# Substitutions in a nanobody against 4-carboxymuconolactone decarboxylase

The target was 4-carboxymuconolactone decarboxylase from Propionibacteriaceae.

Target sequence (possibly one domain of the protein): MTNRINIHKTNKLGIAAVLGMEAYNRRGMDAGLKELVVLRASLLNDCRYCIAMHRRDATKRGETAERLDAVADWPQHRELFTPAEQVALEFTDAVTRIHGEESVPDELYDRVQAAFGEAGTGHLLLTIATINVWNRLAISTRMDPATLEP

Starting nanobody, numbered sequentially along the chain: DVQLVESGGGLVQPGGSLRLSCAASGRTSSIFAMGWFRQAPGKEREFVVAIIINGTTLDAVSLEGRFTISRDNAKNTVYLQINSLRPEDTAVYYCASADYVLPGGYYDPGDYEYWGQGTLVTVSS

Modelled complex:
Amino acid sequence: MTNRINIHKTNKLGIAAVLGMEAYNRRGMDAGLKELVVLRASLLNDCRYCIAMHRRDATKRGETAERLDAVADWPQHRELFTPAEQVALEFTDAVTRIHGEESVPDELYDRVQAAFGEAGTGHLLLTIATINVWNRLAISTRMDPATLEP
Amino acid sequence: DVQLVESGGGLVQPGGSLRLSCAASGRTSSIFAMGWFRQAPGKEREFVVAIIINGTTLDAVSLEGRFTISRDNAKNTVYLQINSLRPEDTAVYYCASADYVLPGGYYDPGDYEYWGQGTLVTVSS
């Protein structure tokens, strides 16, 4: 079995570019909403490292274990999330599972824009895209959750 | 190993400005990120701002852009410019560096390997 690269060491400038996108996204996103979105995308992609990291970070920011546990099957726990959070989670599902031009129906897109406005929709979309980049990098290089700092 | 030495702390008046310096020495070619943290009495260390090797800056949204980081590569030094100082900015300010970090990092003290001794900033009331 061949060990996989540590992309943070081999491609530092590329990682720095992705961090720049994340910094942009943090400036335009409510921190609590961002935590739910990035956790949901990571759950959908089954990125073990990303799940562990985002649960840790959300907990440090005061998010409850109850709400974090509910993200995995959020449609069964709608009462734990605000209407705006529910729309963002639905959008996260659609964008993360993107396959073909009908992956984000007009009806969903219109609800997202109604909830977040033009700029907010863009920030949300970029946040979802960026976490999907991190998920792909972590999964493809088999990053180990045991290396995560507490 | 990397050694970090902060300087420039002191007593300032509300509304004033201050520039802190952090000089890095030792194995500086391995540094991926340098950042500033602060710790007020009785509080945890709080992220202020960081700069990545490509010049990208990370900042704490709650600090509303009053804190700016810059770097002088020739001197292996980063600077923290603090503007519109308020009494709540009173804290010990720490410089930190990281050679390597995992995705989503550099906003947390645990992401940094080397730390300076700190420099005190006091904003008079």

All structures and binding effects described here are computational predictions rather than laboratory measurements.

## Trial 1: V101I

With V101I in the starting nanobody, predicted binding rose sharply. V101, in CDR3, had only grazed the target's H8, whereas I101 made a backbone hydrogen bond to it. CDR2 shifted too: its I52 reached the target's L19, N54 hydrogen-bonded to the backbone of A16, and T56 settled against G20. The binder's I53, V61 and Y107 lost their contacts with K12, R27 and R26, respectively.

Isoleucine adds just one carbon to valine, and the new bond used the main chain, so the gain may have come from a subtle reseating of the loops. This design became the template, the best so far and the basis for further substitutions.

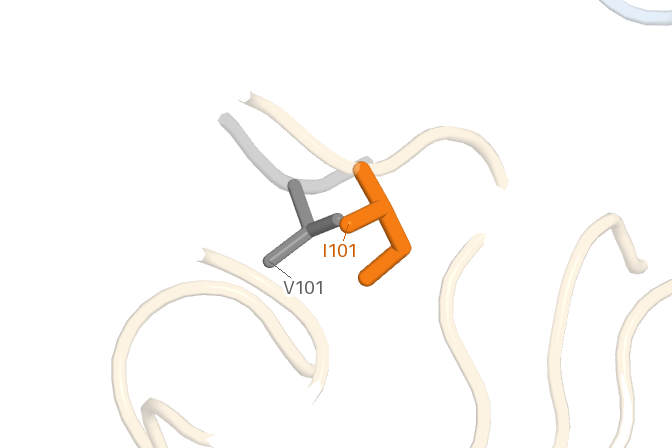
V101I, with the old side chain in gray and the new one in orange; target residues are blue in the close-ups, though none lies near enough to be drawn here. The close-ups each come from a single predicted structure, whose polar contacts are dashed; the text counts only contacts that most of the models share.

## Trial 2: I52P+T56Y+Y100Q+Y107E

The combination I52P+T56Y+Y100Q+Y107E registered a steep drop in predicted affinity. In CDR2, I52 had rested against the target's A16 and L19, but proline hardly reached A16. Y56 lay against G20, as threonine had. In CDR3, Q100 kept the tyrosine's contacts with the target's H8 and K9 and added a hydrogen bond to N6, while E107 traded the tyrosine's interactions with D57 for a salt bridge to R26.

The new polar bonds did not rescue the design. Lost hydrophobic contact or proline's constraint on the backbone could have contributed, but no single substitution could be blamed. The template was kept.

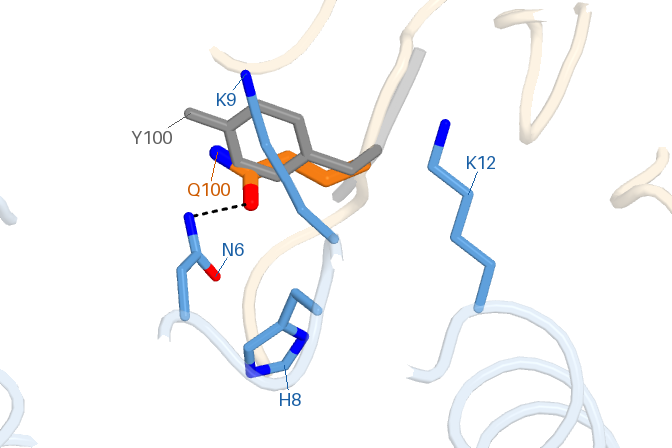
Y100Q beside the target's N6, H8, K9 and K12.

## Trial 3: D108Y

D108Y in the binder was expected to leave affinity essentially intact. This CDR3 aspartate had formed a salt bridge with the target's R56 and touched E149. Tyrosine hydrogen-bonded to R56 and D57 and lay against R56, K60 and E149, while the binder's neighboring Y107 moved from D57 to R26. Broader contact apparently made up for the lost charge pair and no more, so the template stayed as it was.

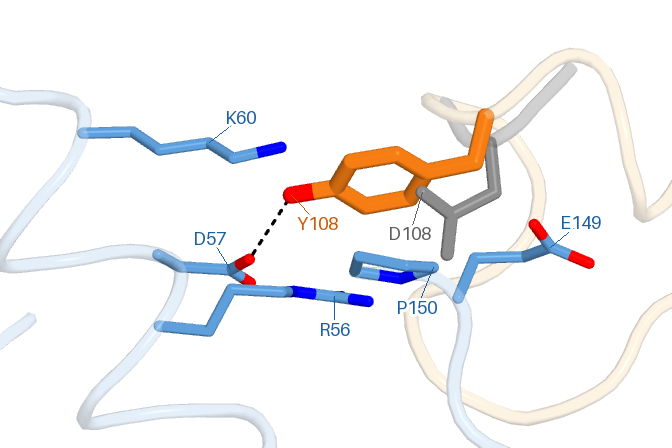
D108Y with the target's R56, D57, K60, E149 and P150.

## Trial 4: F32L

When F32L was applied, the modelled interaction weakened greatly. F32, in CDR1, had spanned K12, A16 and L19 along one face of a target helix, and leucine reached only K12. In CDR3, P103 also lost touch with the target's Y49, and D108 with E149. Although leucine is hydrophobic, it seemed too small to cover the strip that the flat phenyl ring had occupied. The template retained F32.

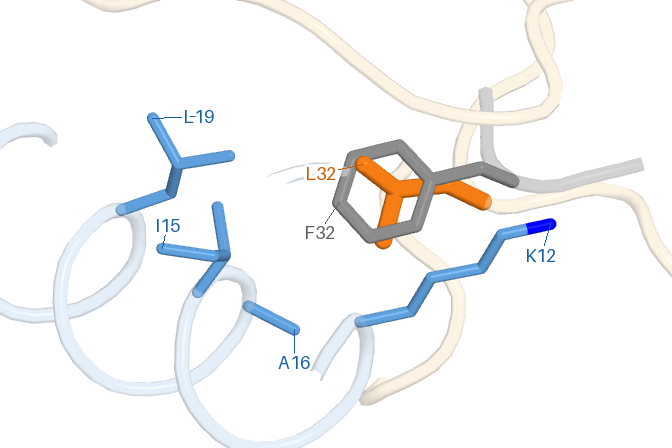
F32L next to the target's K12, I15, A16 and L19.

## Trial 5: M34T+P103F+Y107L+D108Y

With M34T+P103F+Y107L+D108Y in place, predicted binding rose. Position 34, in CDR1, had no persistent target contact before or after. In CDR3, P103 had sat against the target's H8, Y49, M53, W134 and M143. F103 nestled among Y49, C50, M53, H54, I131 and W134 and made backbone hydrogen bonds to H8 and Y49, although the binder's I101 lost its own bond to H8. L107 gave up the tyrosine's hydrogen bond to the target's D57 and only brushed that residue. Y108 replaced the salt bridge to R56 with contacts to R56, K60 and E149 and a hydrogen bond to D57.

Phenylalanine offers a largely hydrophobic pocket more surface than proline does, along with a backbone NH that proline lacks. That made P103F a plausible contributor, especially as D108Y alone had been neutral, but its effect was not isolated. All four substitutions entered the new template.

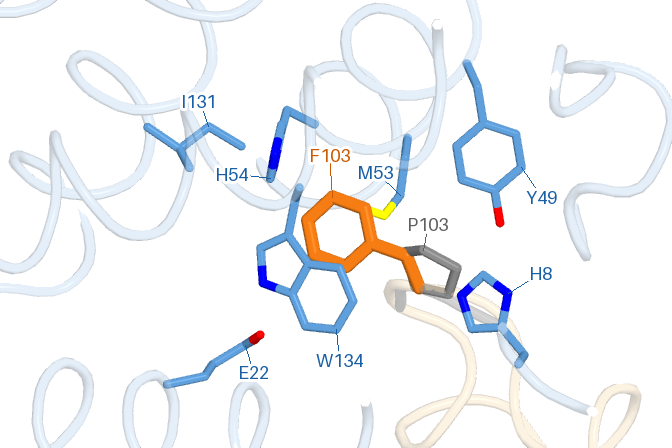
P103F among the target's H8, E22, Y49, M53, H54, I131 and W134.

## Trial 6: Y108S

Y108S registered no clear change in predicted affinity. Serine gave up the tyrosine's contacts with the target's D57 and K60, but still touched E149 and hydrogen-bonded to R56. The binder's G104 also gained a backbone hydrogen bond to R56. A large ring therefore seemed dispensable on this charged patch, where a small polar residue served about as well. The template kept Y108.

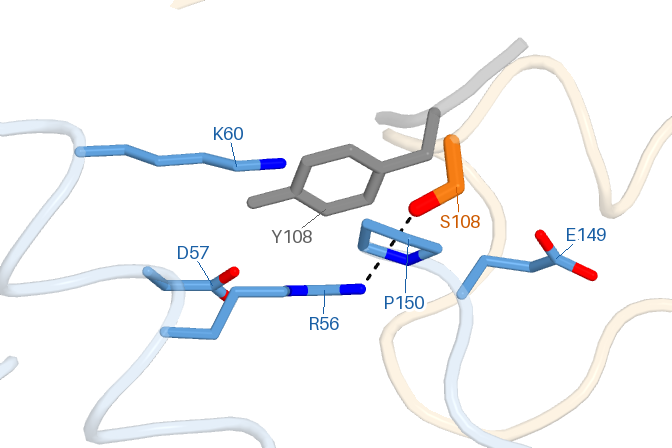
Y108S with the target's R56, D57, K60, E149 and P150.

## Trial 7: Y100S

Y100S in the binder was expected to lower affinity. The tyrosine had leaned on the target's H8 and K9, which serine scarcely reached. Other CDR3 contacts shifted: L102 lost the target's M143, F103 exchanged I131 for M143, and Y108 lost E149. A long side chain at position 100 probably both covered the histidine and lysine and helped steady the loop. Y100 stayed in the template.

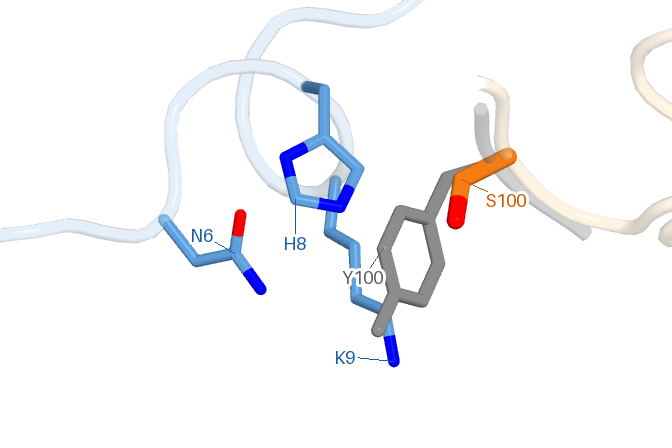
Y100S beside the target's N6, H8 and K9.

## Trial 8: L107G

When L107G was applied, the modelled interaction strengthened. Leucine had made only glancing contact with the target's D57, and glycine made no lasting contact at all. Elsewhere in CDR3, G104 gained a backbone hydrogen bond to the target's R56.

That bond had also appeared with Y108S without a benefit, so the contacts did not fully explain the result. Glycine may have let the loop relax, or removed a greasy side chain that was poorly suited to a charged neighborhood. G107 was carried into the new template.

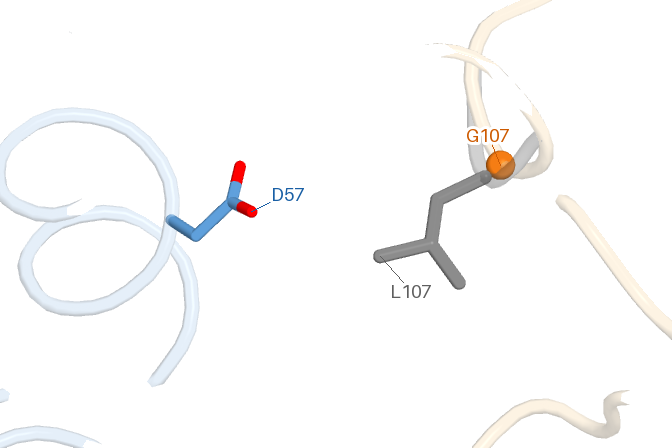
L107G near the target's D57.

## Trial 9: L102I

With L102I in place, predicted binding stayed about level. In CDR3, leucine had touched the target's H8 and M143, and isoleucine retained only M143. The binder's S30 and I53 also lost their interactions with the target's K12. These losses carried no evident cost, suggesting that either hydrophobic isomer could serve beside the methionine. The template was unchanged.

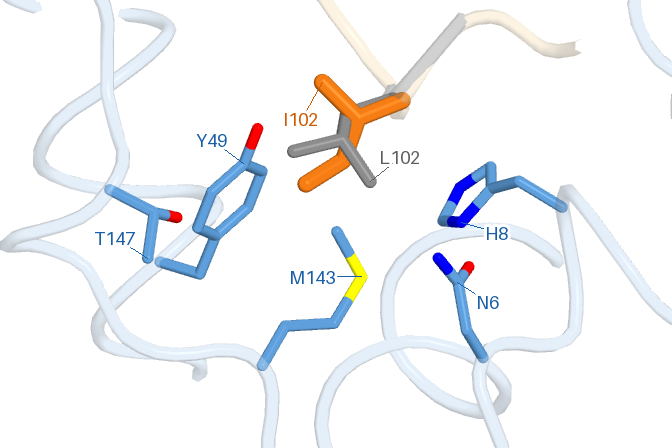
L102I with the target's N6, H8, Y49, M143 and T147.

## Trial 10: D111Y

D111Y registered about the same predicted affinity as the template. The CDR3 aspartate had sat near the target's E149, a pairing of like charges. Tyrosine removed that pairing, lay against E149 and hydrogen-bonded to the backbone of T147 and E149. The binder's G110 gained a backbone hydrogen bond to E149, and its D59 a salt bridge to R26.

The contacts looked more favorable and did not account for the flat result. Perhaps interactions with the target's terminal loop were too exposed to water to matter much. The template kept D111.

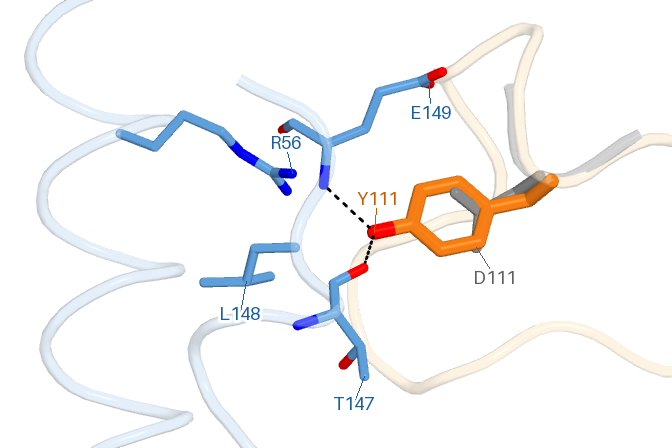
D111Y beside the target's R56, T147, L148 and E149.

## Trial 11: F32W

F32W in the binder was expected to reduce affinity. Tryptophan kept the contacts with the target's K12 and A16, added I15 and hydrogen-bonded to the backbone of K12, but it lost L19. The binder's S30 and I53 both let go of K12, while its L58 gained L19 and R26, and Y108 gained P150.

Both the smaller leucine and the larger tryptophan had now lost L19 and fared worse. This suggested that the site rewarded phenylalanine's particular shape more than bulk. F32 remained in the template.

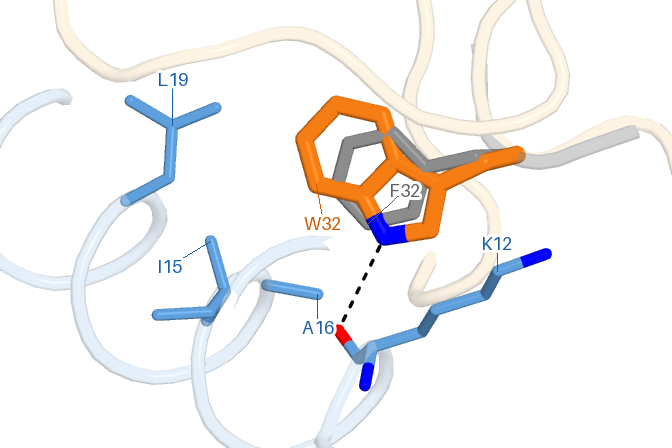
F32W next to the target's K12, I15, A16 and L19.

## Trial 12: I52M

When I52M was applied, the modelled interaction persisted largely unchanged. Methionine held on to the target's L19 but lost the isoleucine's contact with A16. Nearby in CDR2, L58 also reached L19, and D59 formed a salt bridge with R26. A flexible hydrophobic side chain seemed an adequate substitute on this nonpolar helix face, but it offered no advantage and was not adopted.

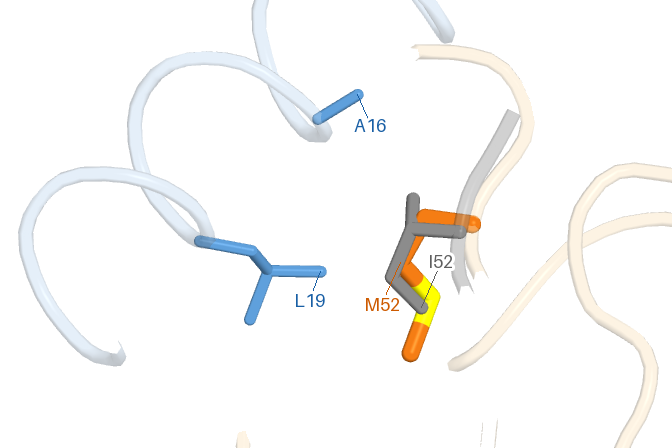
I52M with the target's A16 and L19.

## Trial 13: D99A

With D99A in place, predicted binding held roughly steady. This CDR3 residue hydrogen-bonded to the target's K12 through its backbone, and alanine preserved that bond, although the binder's S30 lost its own bond to K12. The carboxylate apparently contributed little, despite the lysine nearby. The template retained D99.

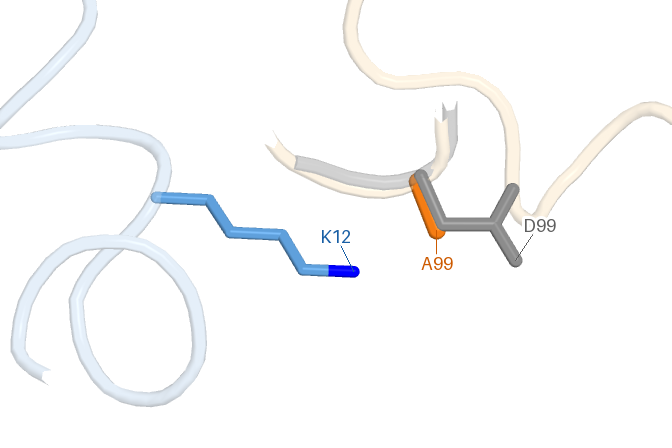
D99A beside the target's K12.

## Trial 14: Y108K

Y108K registered a fall in predicted affinity. Lysine still touched the target's R56 and E149 and gained a hydrogen bond to the backbone of P150, but it lost the tyrosine's hydrogen bonds to R56 and D57. It also placed a positive charge close to the target's R56 and K60. Because aspartate, tyrosine and serine had all been tolerated here, charge repulsion was the likeliest explanation. The template kept Y108.

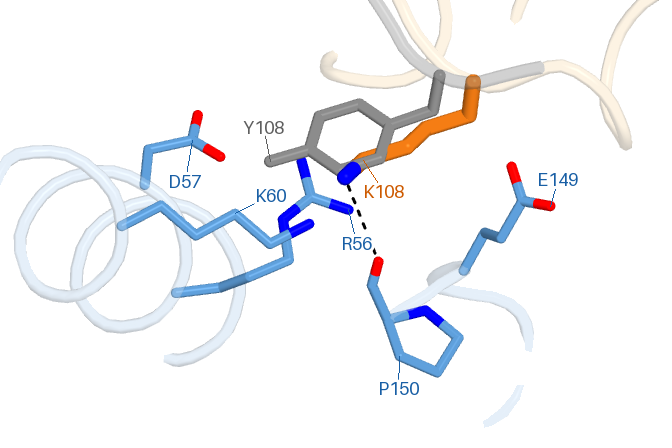
Y108K with the target's R56, D57, K60, E149 and P150.

## Trial 15: F32L+I52Y+G104P+D111V

F32L+I52Y+G104P+D111V in the binder was expected to lower affinity severely. In the template, F32 and I52 had shared the target's A16 and L19, G104 had bonded to R56 through its backbone, and D111 had sat near E149. The variant could not be placed reliably on the target, so its new contacts were unknown.

F32L had already been damaging alone. Tyrosine might also have crowded position 52, and proline might have distorted CDR3 at position 104, but these effects could not be separated. None of the substitutions was kept.

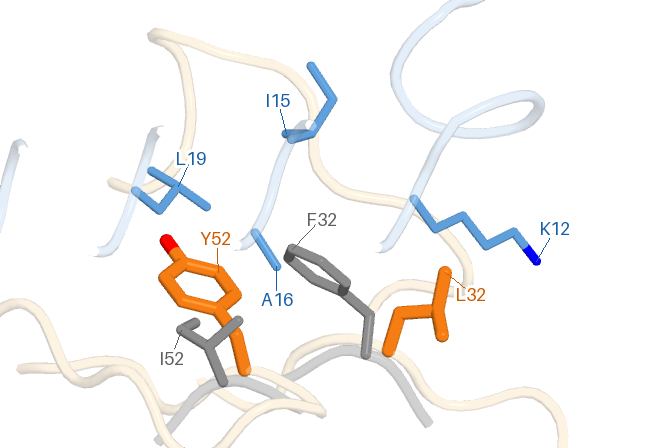
F32L and I52Y with the target's K12, I15, A16 and L19.

## The final design

The best design came from trial 8 and differed from the start by M34T+V101I+P103F+Y107G+D108Y. Its interface was modelled with confidence, and its predicted binding was far stronger than that of the starting nanobody.

Final sequence: DVQLVESGGGLVQPGGSLRLSCAASGRTSSIFATGWFRQAPGKEREFVVAIIINGTTLDAVSLEGRFTISRDNAKNTVYLQINSLRPEDTAVYYCASADYILFGGYGYPGDYEYWGQGTLVTVSS

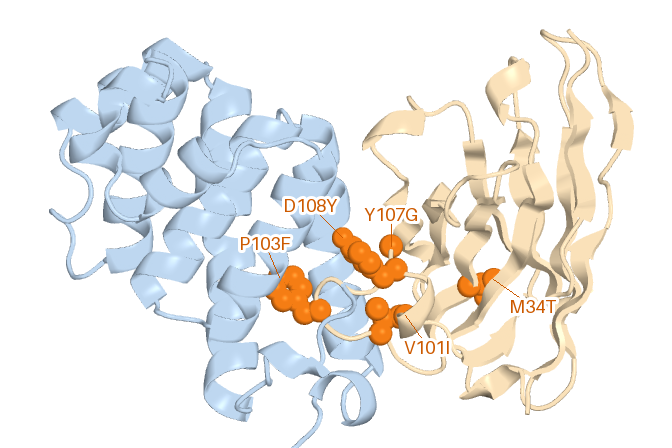
The whole final complex, with the target in pale blue, the binder in pale orange and the side chains that differ from the start as orange spheres.

## What the predictions favored

Two regions appeared to carry the interface. Along the target helix bearing K12, A16 and L19, the predictions favored phenylalanine at binder position 32, supported by isoleucine or methionine at 52. Around the target's H8 and the pocket lined by Y49, M53, I131 and W134, they favored tyrosine over serine at binder position 100, isoleucine over valine at 101, and either leucine or isoleucine at 102. Phenylalanine at 103 filled that pocket, though its benefit was seen only in combination.

Toward the target's charged R56, D57 and K60, the predictions preferred glycine to leucine at binder position 107 and accepted a neutral polar or acidic residue at 108. Side-chain changes at 99 and 111 made little difference, and extra hydrogen bonds alone were a poor guide to improvement. The clearest things to avoid were a smaller or larger replacement for the binder's F32, a short side chain at 100 and a positive charge at 108.